How do you grip a helical surface where greasy side chains sit right beside charged ones? Covering a leucine or a tyrosine is usually favorable, but covering an aspartate or a lysine strips away water, and something must make up for it. That is the problem posed by our target, a kinesin light chain from Rotaria, possibly just one domain of it.

Here is the target sequence: MRQKFLHENYLDLADSYHSIGSLHSDIVNYLKALDFYDRALKISEKTLPENHPVVAATYRDIGTVYNHMGNYSEALKFHDTALKIKENVLPDNHSDIATSCDSIGSVYNNMGNYSKALEFTIKHAK

And here is the nanobody we start from: QVQLVESGGGLVQAGGSLRLSCAASGRTFSDSLVAWFRQAPGKEREFVAAVSYFGIKLYADSVKGRFTISRDNAKNTVFLQMNSLKPEDTAVYYCAAFVSEEEYDTTDELFYWGQGTQVTVSS

A model of the two together, with the target as the first chain:
């Protein structure tokens, strides 16, 4: 019972840190958002399988922060990590896969690489 | 309480390098993101670089490609390697760590701040 209770508390804590990070991202407090996302990853590393939805969502949201700050190489890295997690457990036409492709397209668009941006934007449509 | 101590500042010629260190006194950084800020005379304090416990790194555009942040969690130390220094990098450099999650709802403070270390880059 104690180990099951502690495990469930760690899962809830990781989800809570991810939710707090998302709120701070919306108010343009990027550093605070990244701190909370990092805390979510640390707990997830200890308590969740690497393909858990919270892990993928956390990497996606970190990538979004990097994109907003103009750090496009790191944004692509984190969005690609999130996409690979989703591709491991979801069918190719799943809406979460499409969302990741749109996120990657947004980064390429901000970089001025419009051919790659278009490629990722239409990838899931077909 | 967290006390942060910066070291490694000094005088260097343009094009030179310095390595700043930030160590926690009496306590670990815990899981906190640690950031470097700097303040030049007559200017507002500005963000330089940050590193999370898990190694997520962020840099200001003005230092990207020249500065590298790293941390050694076992030694409770964060480093800022500053290469290709320019006179406009002259400032007091501050280390900052986020307040703990237990204090989050009870304080408006975002960071615990160090005392600062002077970096002067001559022409």
């Amino acid at each position: 019972m104690r180990q099951k209770f502690l495990h469930e508390n760690y899962l809830d804590l990781a989800d809570s840190y991810h939710s707090i990070g998302s709120l701070h991202s919306d108010i343009v407090n990027y550093l605070k958002a990244l701190d909370f996302y990092d805390r979510a990853l640390k707990i997830s590393e200890k308590t969740l399988p690497e393909n858990h939805p919270v892990v993928a969502a956390t990497y996606r949201d970190i990538g979004t922060v990097y994109n907003h700050m103009g750090n496009y190489s790191e944004a692509l890295k984190f969005h690609d990590t999130a996409l690979k997690i989703k591709e491991n457990v979801l069918p190719d036409n799943h809406s979460d896969i499409a969302t990741s492709c749109d996120s990657i397209g947004s980064v390429y668009n901000n970089m001025g690489n419009y051919s790659k941006a278009l490629e990722f934007t239409i990838k899931h449509a077909k | 309480q967290v006390q942060l101590v910066e070291s490694g500042g000094g005088l260097v010629q343009a094009g030179g390098s310095l390595r700043l260190s930030c160590a926690a006194s009496g306590r670990t950084f815990s899981d906190s993101l640690v950031a470097w800020f700097r303040q030049a005379p007559g200017k507002e304090r500005e963000f330089v670089a940050a590193v999370s416990y898990f190694g997520i790194k962020l840099y200001a555009d003005s230092v990207k490609g020249r500065f590298t942040i790293s941390r050694d969690n076992a030694k409770n130390t964060v480093f800022l390697q500053m290469n290709s220094l320019k006179p406009e990098d002259t400032a007091v450099y501050y280390c900052a760590a986020f307040v703990s999650e237990e204090e989050y709802d009870t304080t408006d403070e975002l960071f615990y701040w160090g005392q600062g270390t002077q970096v002067t880059v001559s022409s």

Every structure and every verdict on binding comes from computation, with nothing measured. Residues are numbered sequentially along each chain, without an antibody scheme. Each design is compared with the baseline, the best so far, which at first is the starting nanobody.

We begin in the binder's CDR2, with S to R at position 52. Predicted binding is far weaker. The serine rests against the target's D38 and hydrogen bonds to it. Arginine sounds like a natural partner for aspartate, but this design cannot be placed reliably on the target. Probably the side chain is too long for the space.

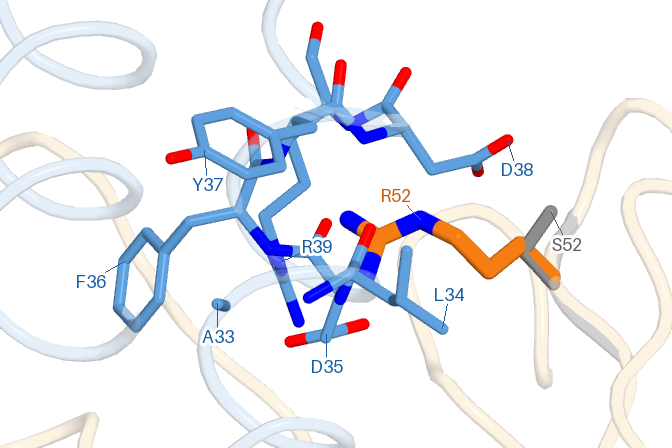
S to R at position 52, overlaid on the baseline pose near target L34, D35 and D38, with the old side chain gray, the new one orange and target residues blue. Each close-up shows one of several predicted models, with close polar atoms joined by dashes; only those that persist from model to model count as bonds in the text.

In CDR3, L to F at position 110 gives a predicted loss. The leucine only grazes the target's K32, and the phenylalanine design has no dependable pose. So light a contact does little to explain the result.

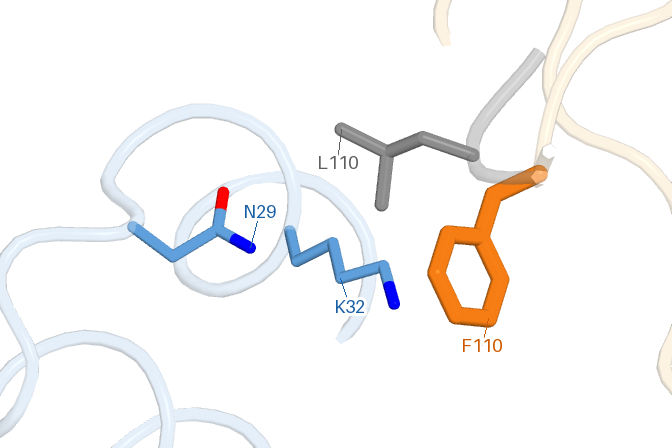
L to F at position 110, with target N29 and K32.

Back in CDR2, take K to H at position 57. The prediction is essentially unchanged, and we keep lysine. Both residues hydrogen bond to the target's Y66 through the backbone, which may be why the side chain matters so little here.

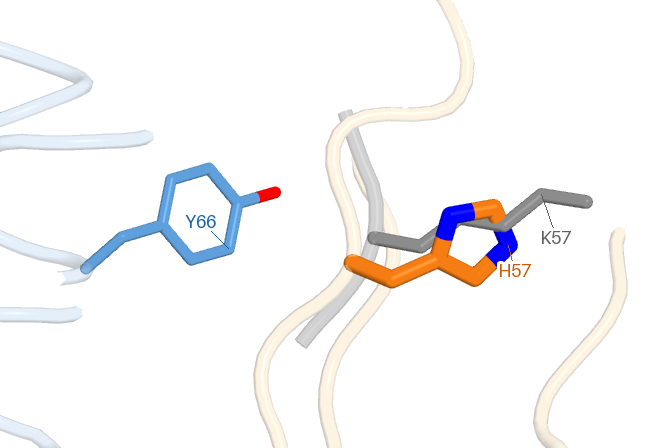
K to H at position 57, with target Y66.

What about A to R at position 50, also in CDR2? It comes out far behind in the prediction. The alanine just brushes the target's L31, and with arginine no convincing complex emerges. A long, charged side chain plausibly fits badly where a methyl group sits beside a hydrophobic surface.

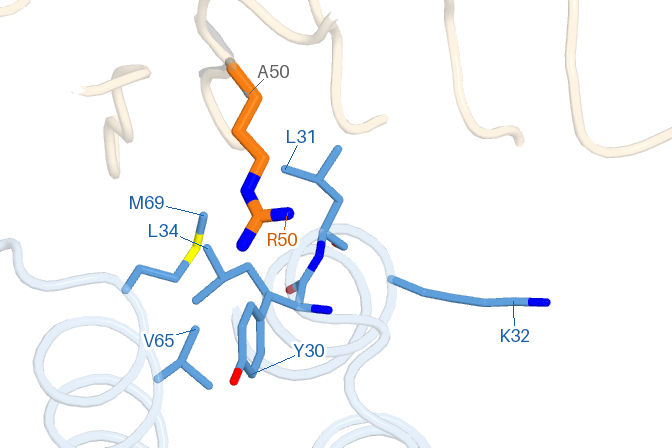
A to R at position 50, overlaid on the baseline pose near target L31, L34 and M69.

Next, F to L at position 111, in CDR3, is predicted to weaken binding. The phenylalanine makes glancing contact with the target's L31, and where the replacement would sit is uncertain. The ring may help cover that patch or support its own loop, but the contacts cannot tell us.

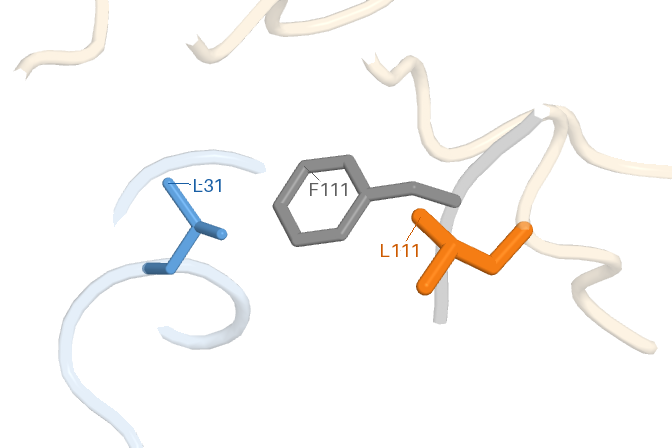
F to L at position 111, with target L31.

Moving to CDR1, we have D to I at position 31, and predicted binding is weaker. The aspartate forms a salt bridge with the target's K42. We have no trustworthy pose for the new design, but isoleucine cannot pair with a charge, so losing that bridge is a likely cost.

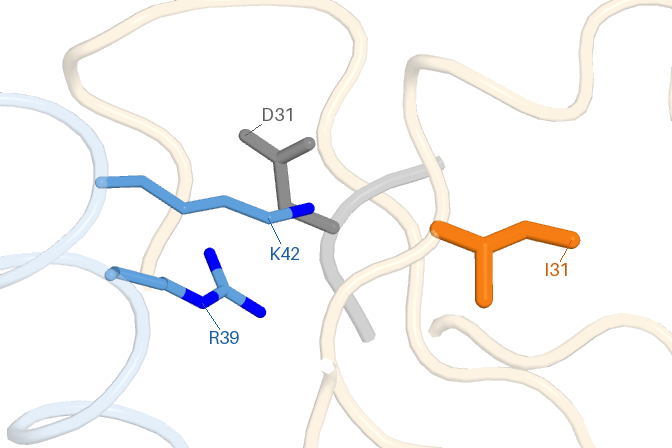
D to I at position 31, with target R39 and K42.

Now consider I to T at position 56, in CDR2. The result is a large predicted loss. Isoleucine lies against the target's D38 and Y66, whereas the threonine design finds no clear placement. Threonine keeps the branched shape but is smaller and more polar, which suggests that this position needs hydrocarbon bulk.

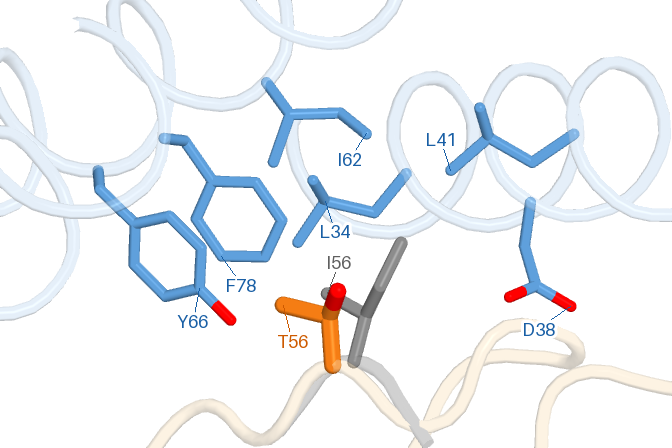
I to T at position 56, overlaid on the baseline pose near target D38, I62, Y66 and F78.

The following design combines D to L at position 31, A to N at position 50 and I to G at position 56. It falls far behind in the prediction, and its pose is unresolved. The original residues bridge to the target's K42, skim L31 and press on D38 and Y66, respectively. Removing both a charge and a packing side chain could be costly, though we cannot apportion the blame.

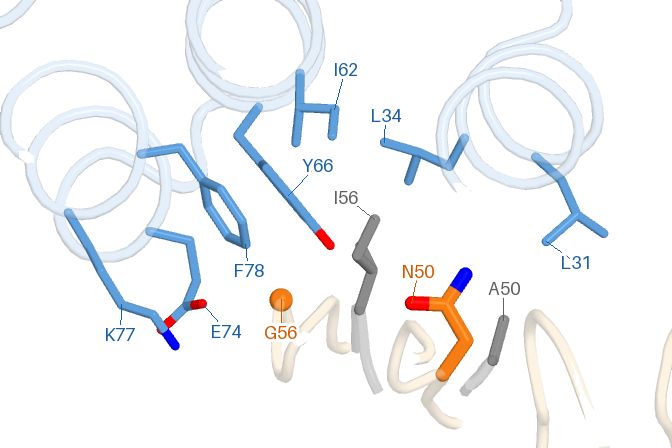
I to G at position 56 and A to N at position 50, with target residues including L31, L34, Y66 and F78.

Another combination spans the binding loops: D to T at position 31, Y to W at position 53 and F to W at position 98. Together they are predicted to weaken binding. In the baseline, the binder's D31 and Y53 both meet the target's K42, Y53 makes a backbone hydrogen bond to D38, and F98 lies across the target's L31, K32 and D35. The new arrangement is uncertain, so the missing charge and the larger rings all remain suspects.

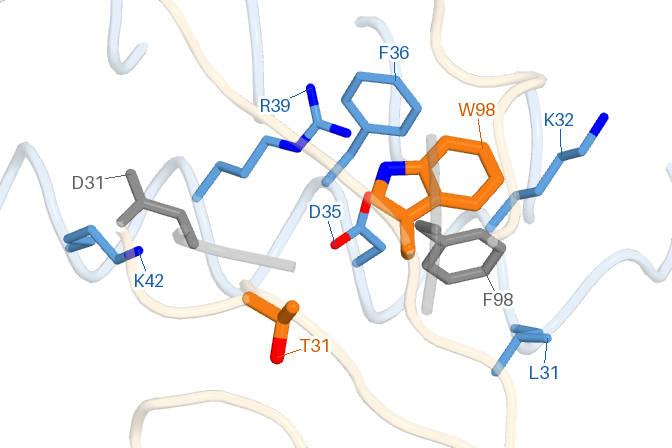
F to W at position 98 and D to T at position 31, with target residues including K32, D35 and K42.

With G to R at position 55, in CDR2, we get a predicted loss. Glycine scarcely reaches the target's D38, and the arginine design yields no reliable view of a salt bridge or any other contact. Perhaps the loop needs glycine's backbone freedom, but that is conjecture.

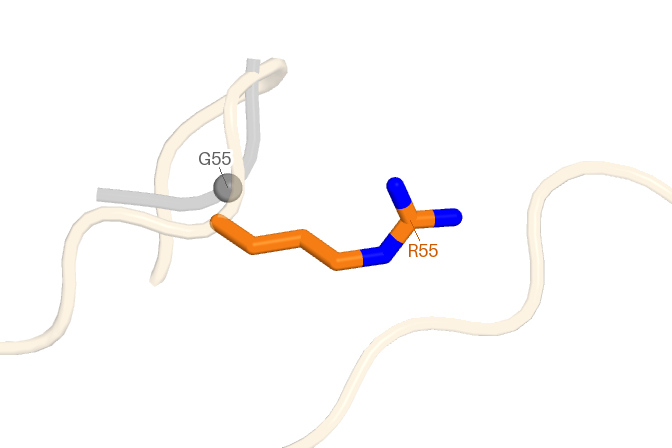
G to R at position 55, with no target residue close enough to be drawn.

Suppose we make L to K at position 33, S to K at position 52 and L to Q at position 110. Predicted binding is much weaker. The binder's L33, in CDR1, nestles against the target's L34 and D35, with a backbone hydrogen bond to D35. Its S52 bonds to D38, while L110 hardly meets K32. No credible pose remains. The lysines may crowd these close contacts despite the acids nearby, although neither is tested alone.

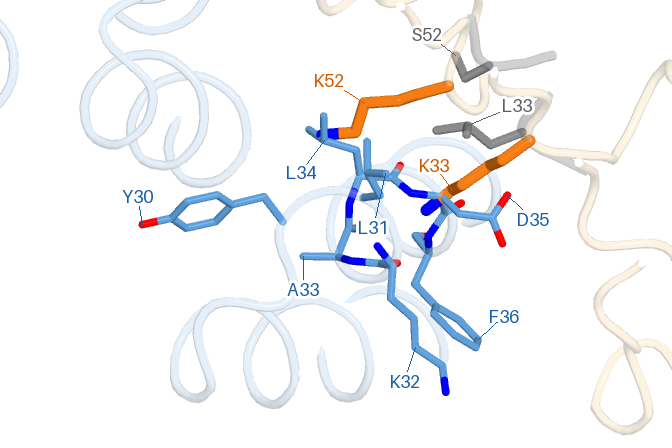
L to K at position 33 and S to K at position 52, overlaid on the baseline pose near target L31, L34 and D35.

We return to CDR2 for I to L at position 56. This brings a predicted gain and becomes the baseline. Isoleucine touches the target's D38 and Y66, while leucine keeps D38 and reaches F78 instead. Elsewhere, the binder's Y53 stops packing against the target's K42, and its F54 leaves L41. The two isomers are equally large and similarly greasy, so the benefit probably comes from shape, with the branch one carbon farther out.

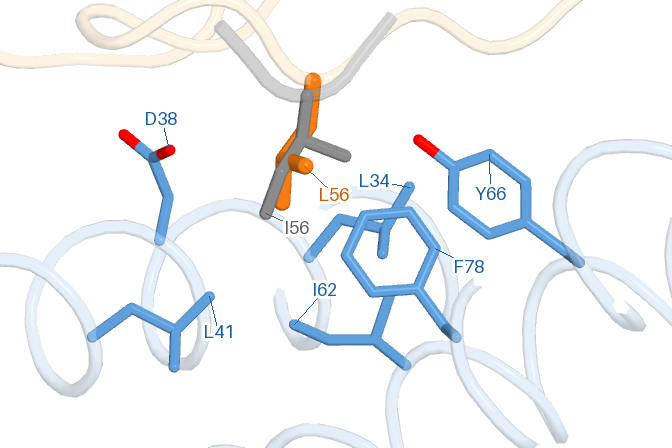
I to L at position 56, with target residues including D38, Y66 and F78.

From there we try L to S at position 56, L to F at position 58 and V to P at position 99. The predicted loss is large. The binder's L56 meets the target's D38 and F78, its neighbor L58 covers L34, Y66 and M69, and V99 in CDR3 has no consistent partner. This design cannot be positioned with confidence. Disturbed hydrophobic packing is a reasonable explanation, though proline could also distort CDR3.

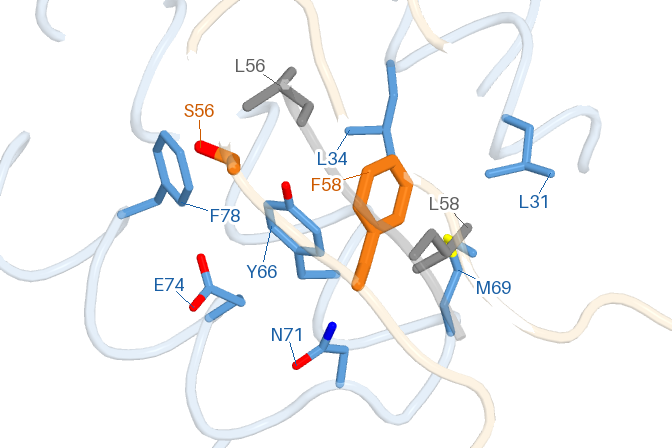
L to F at position 58 and L to S at position 56, with target residues including L34, Y66, M69 and F78.

Now take Y to G at position 53, K to T at position 57 and L to D at position 110. This design comes out ahead in the prediction, and all three replacements enter the baseline. G53 makes a backbone hydrogen bond to the target's D38, which the tyrosine by now only grazes. T57 retains the backbone bond to Y66. D110 forms a salt bridge with the target's K32, where leucine merely brushes V28 and N29.

The whole pose shifts as well. The binder's F54, L56 and Y104 gain packing against the target's E45, L34 and Y10, respectively, while its D31 and E101 lose salt bridges to R39. The new charge pair is an appealing explanation, but no single replacement can take the credit.

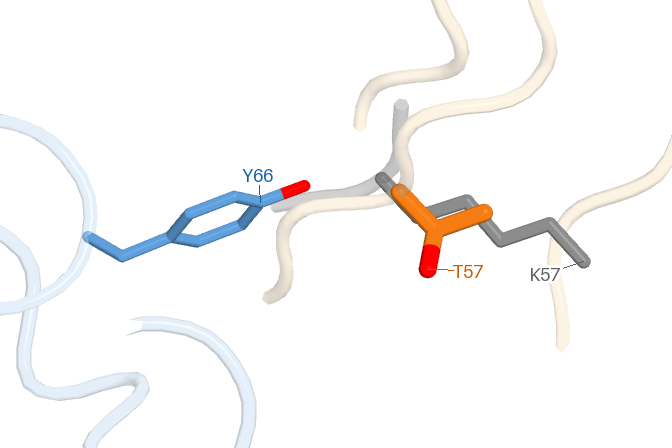
K to T at position 57, with target Y66.

On that baseline, S to T at position 52 is predicted to strengthen binding, and we keep it. Threonine preserves serine's hydrogen bond and packing with the target's D38 and adds contact with L34, although the binder's L33 loses its own contact there. The extra methyl group seems to fill a small space while leaving the hydroxyl in position.

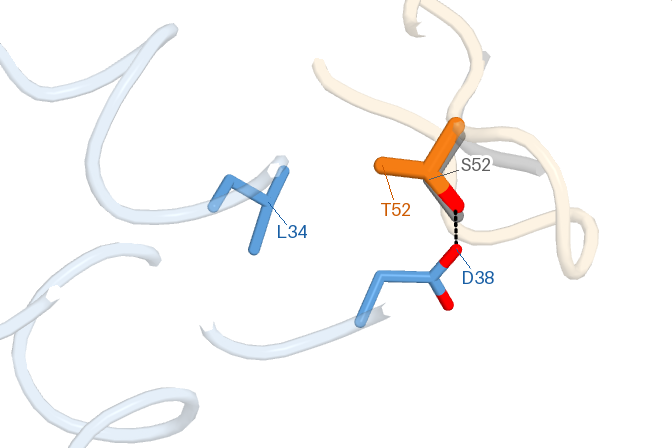
S to T at position 52, with target L34 and D38.

That gives us the best design overall, carrying T52, G53, L56, T57 and D110. Its predicted binding is far stronger than that of the starting nanobody, though confidence in the modelled interface is only moderate.

Here is its sequence: QVQLVESGGGLVQAGGSLRLSCAASGRTFSDSLVAWFRQAPGKEREFVAAVTGFGLTLYADSVKGRFTISRDNAKNTVFLQMNSLKPEDTAVYYCAAFVSEEEYDTTDEDFYWGQGTQVTVSS

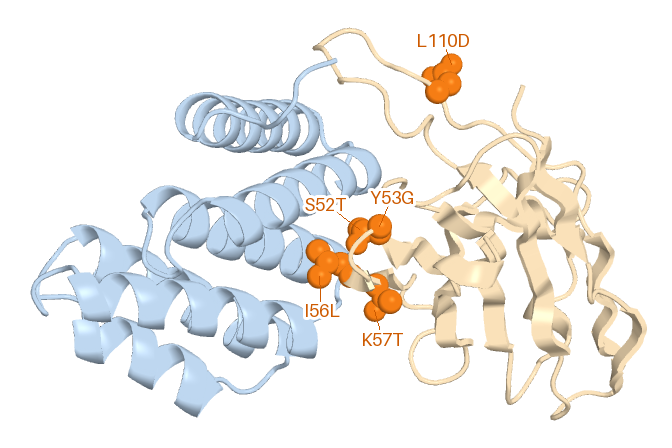
The whole final complex, with the target pale blue, the binder pale orange and side chains that differ from the start as orange spheres.

So what does this target want? The predictions favor a close, uncharged fit around its D38, with a small hydroxyl side chain at binder position 52, preferably threonine, and backbone hydrogen bonds from positions 53 and 54. They favor hydrophobic cover alongside: leucine at 56 against the target's I62 and F78, leucine at 58 against L34, Y66 and M69, and the binder's L33, F37, F47 and F111 around the target's L31. Position 57 works through its backbone and appears tolerant.

For the target's lysines, the predictions favor acidic partners. The binder's D31 pairs with K42, and CDR3 supplies an aspartate for K32, though in the final model that is D108 rather than D110. They argue against long, positive side chains at 50, 52 and 55, against small or polar ones at 56, and against giving up the charge at 31 or the ring at 111. On this surface, an opposite charge seems useful only where there is room for it.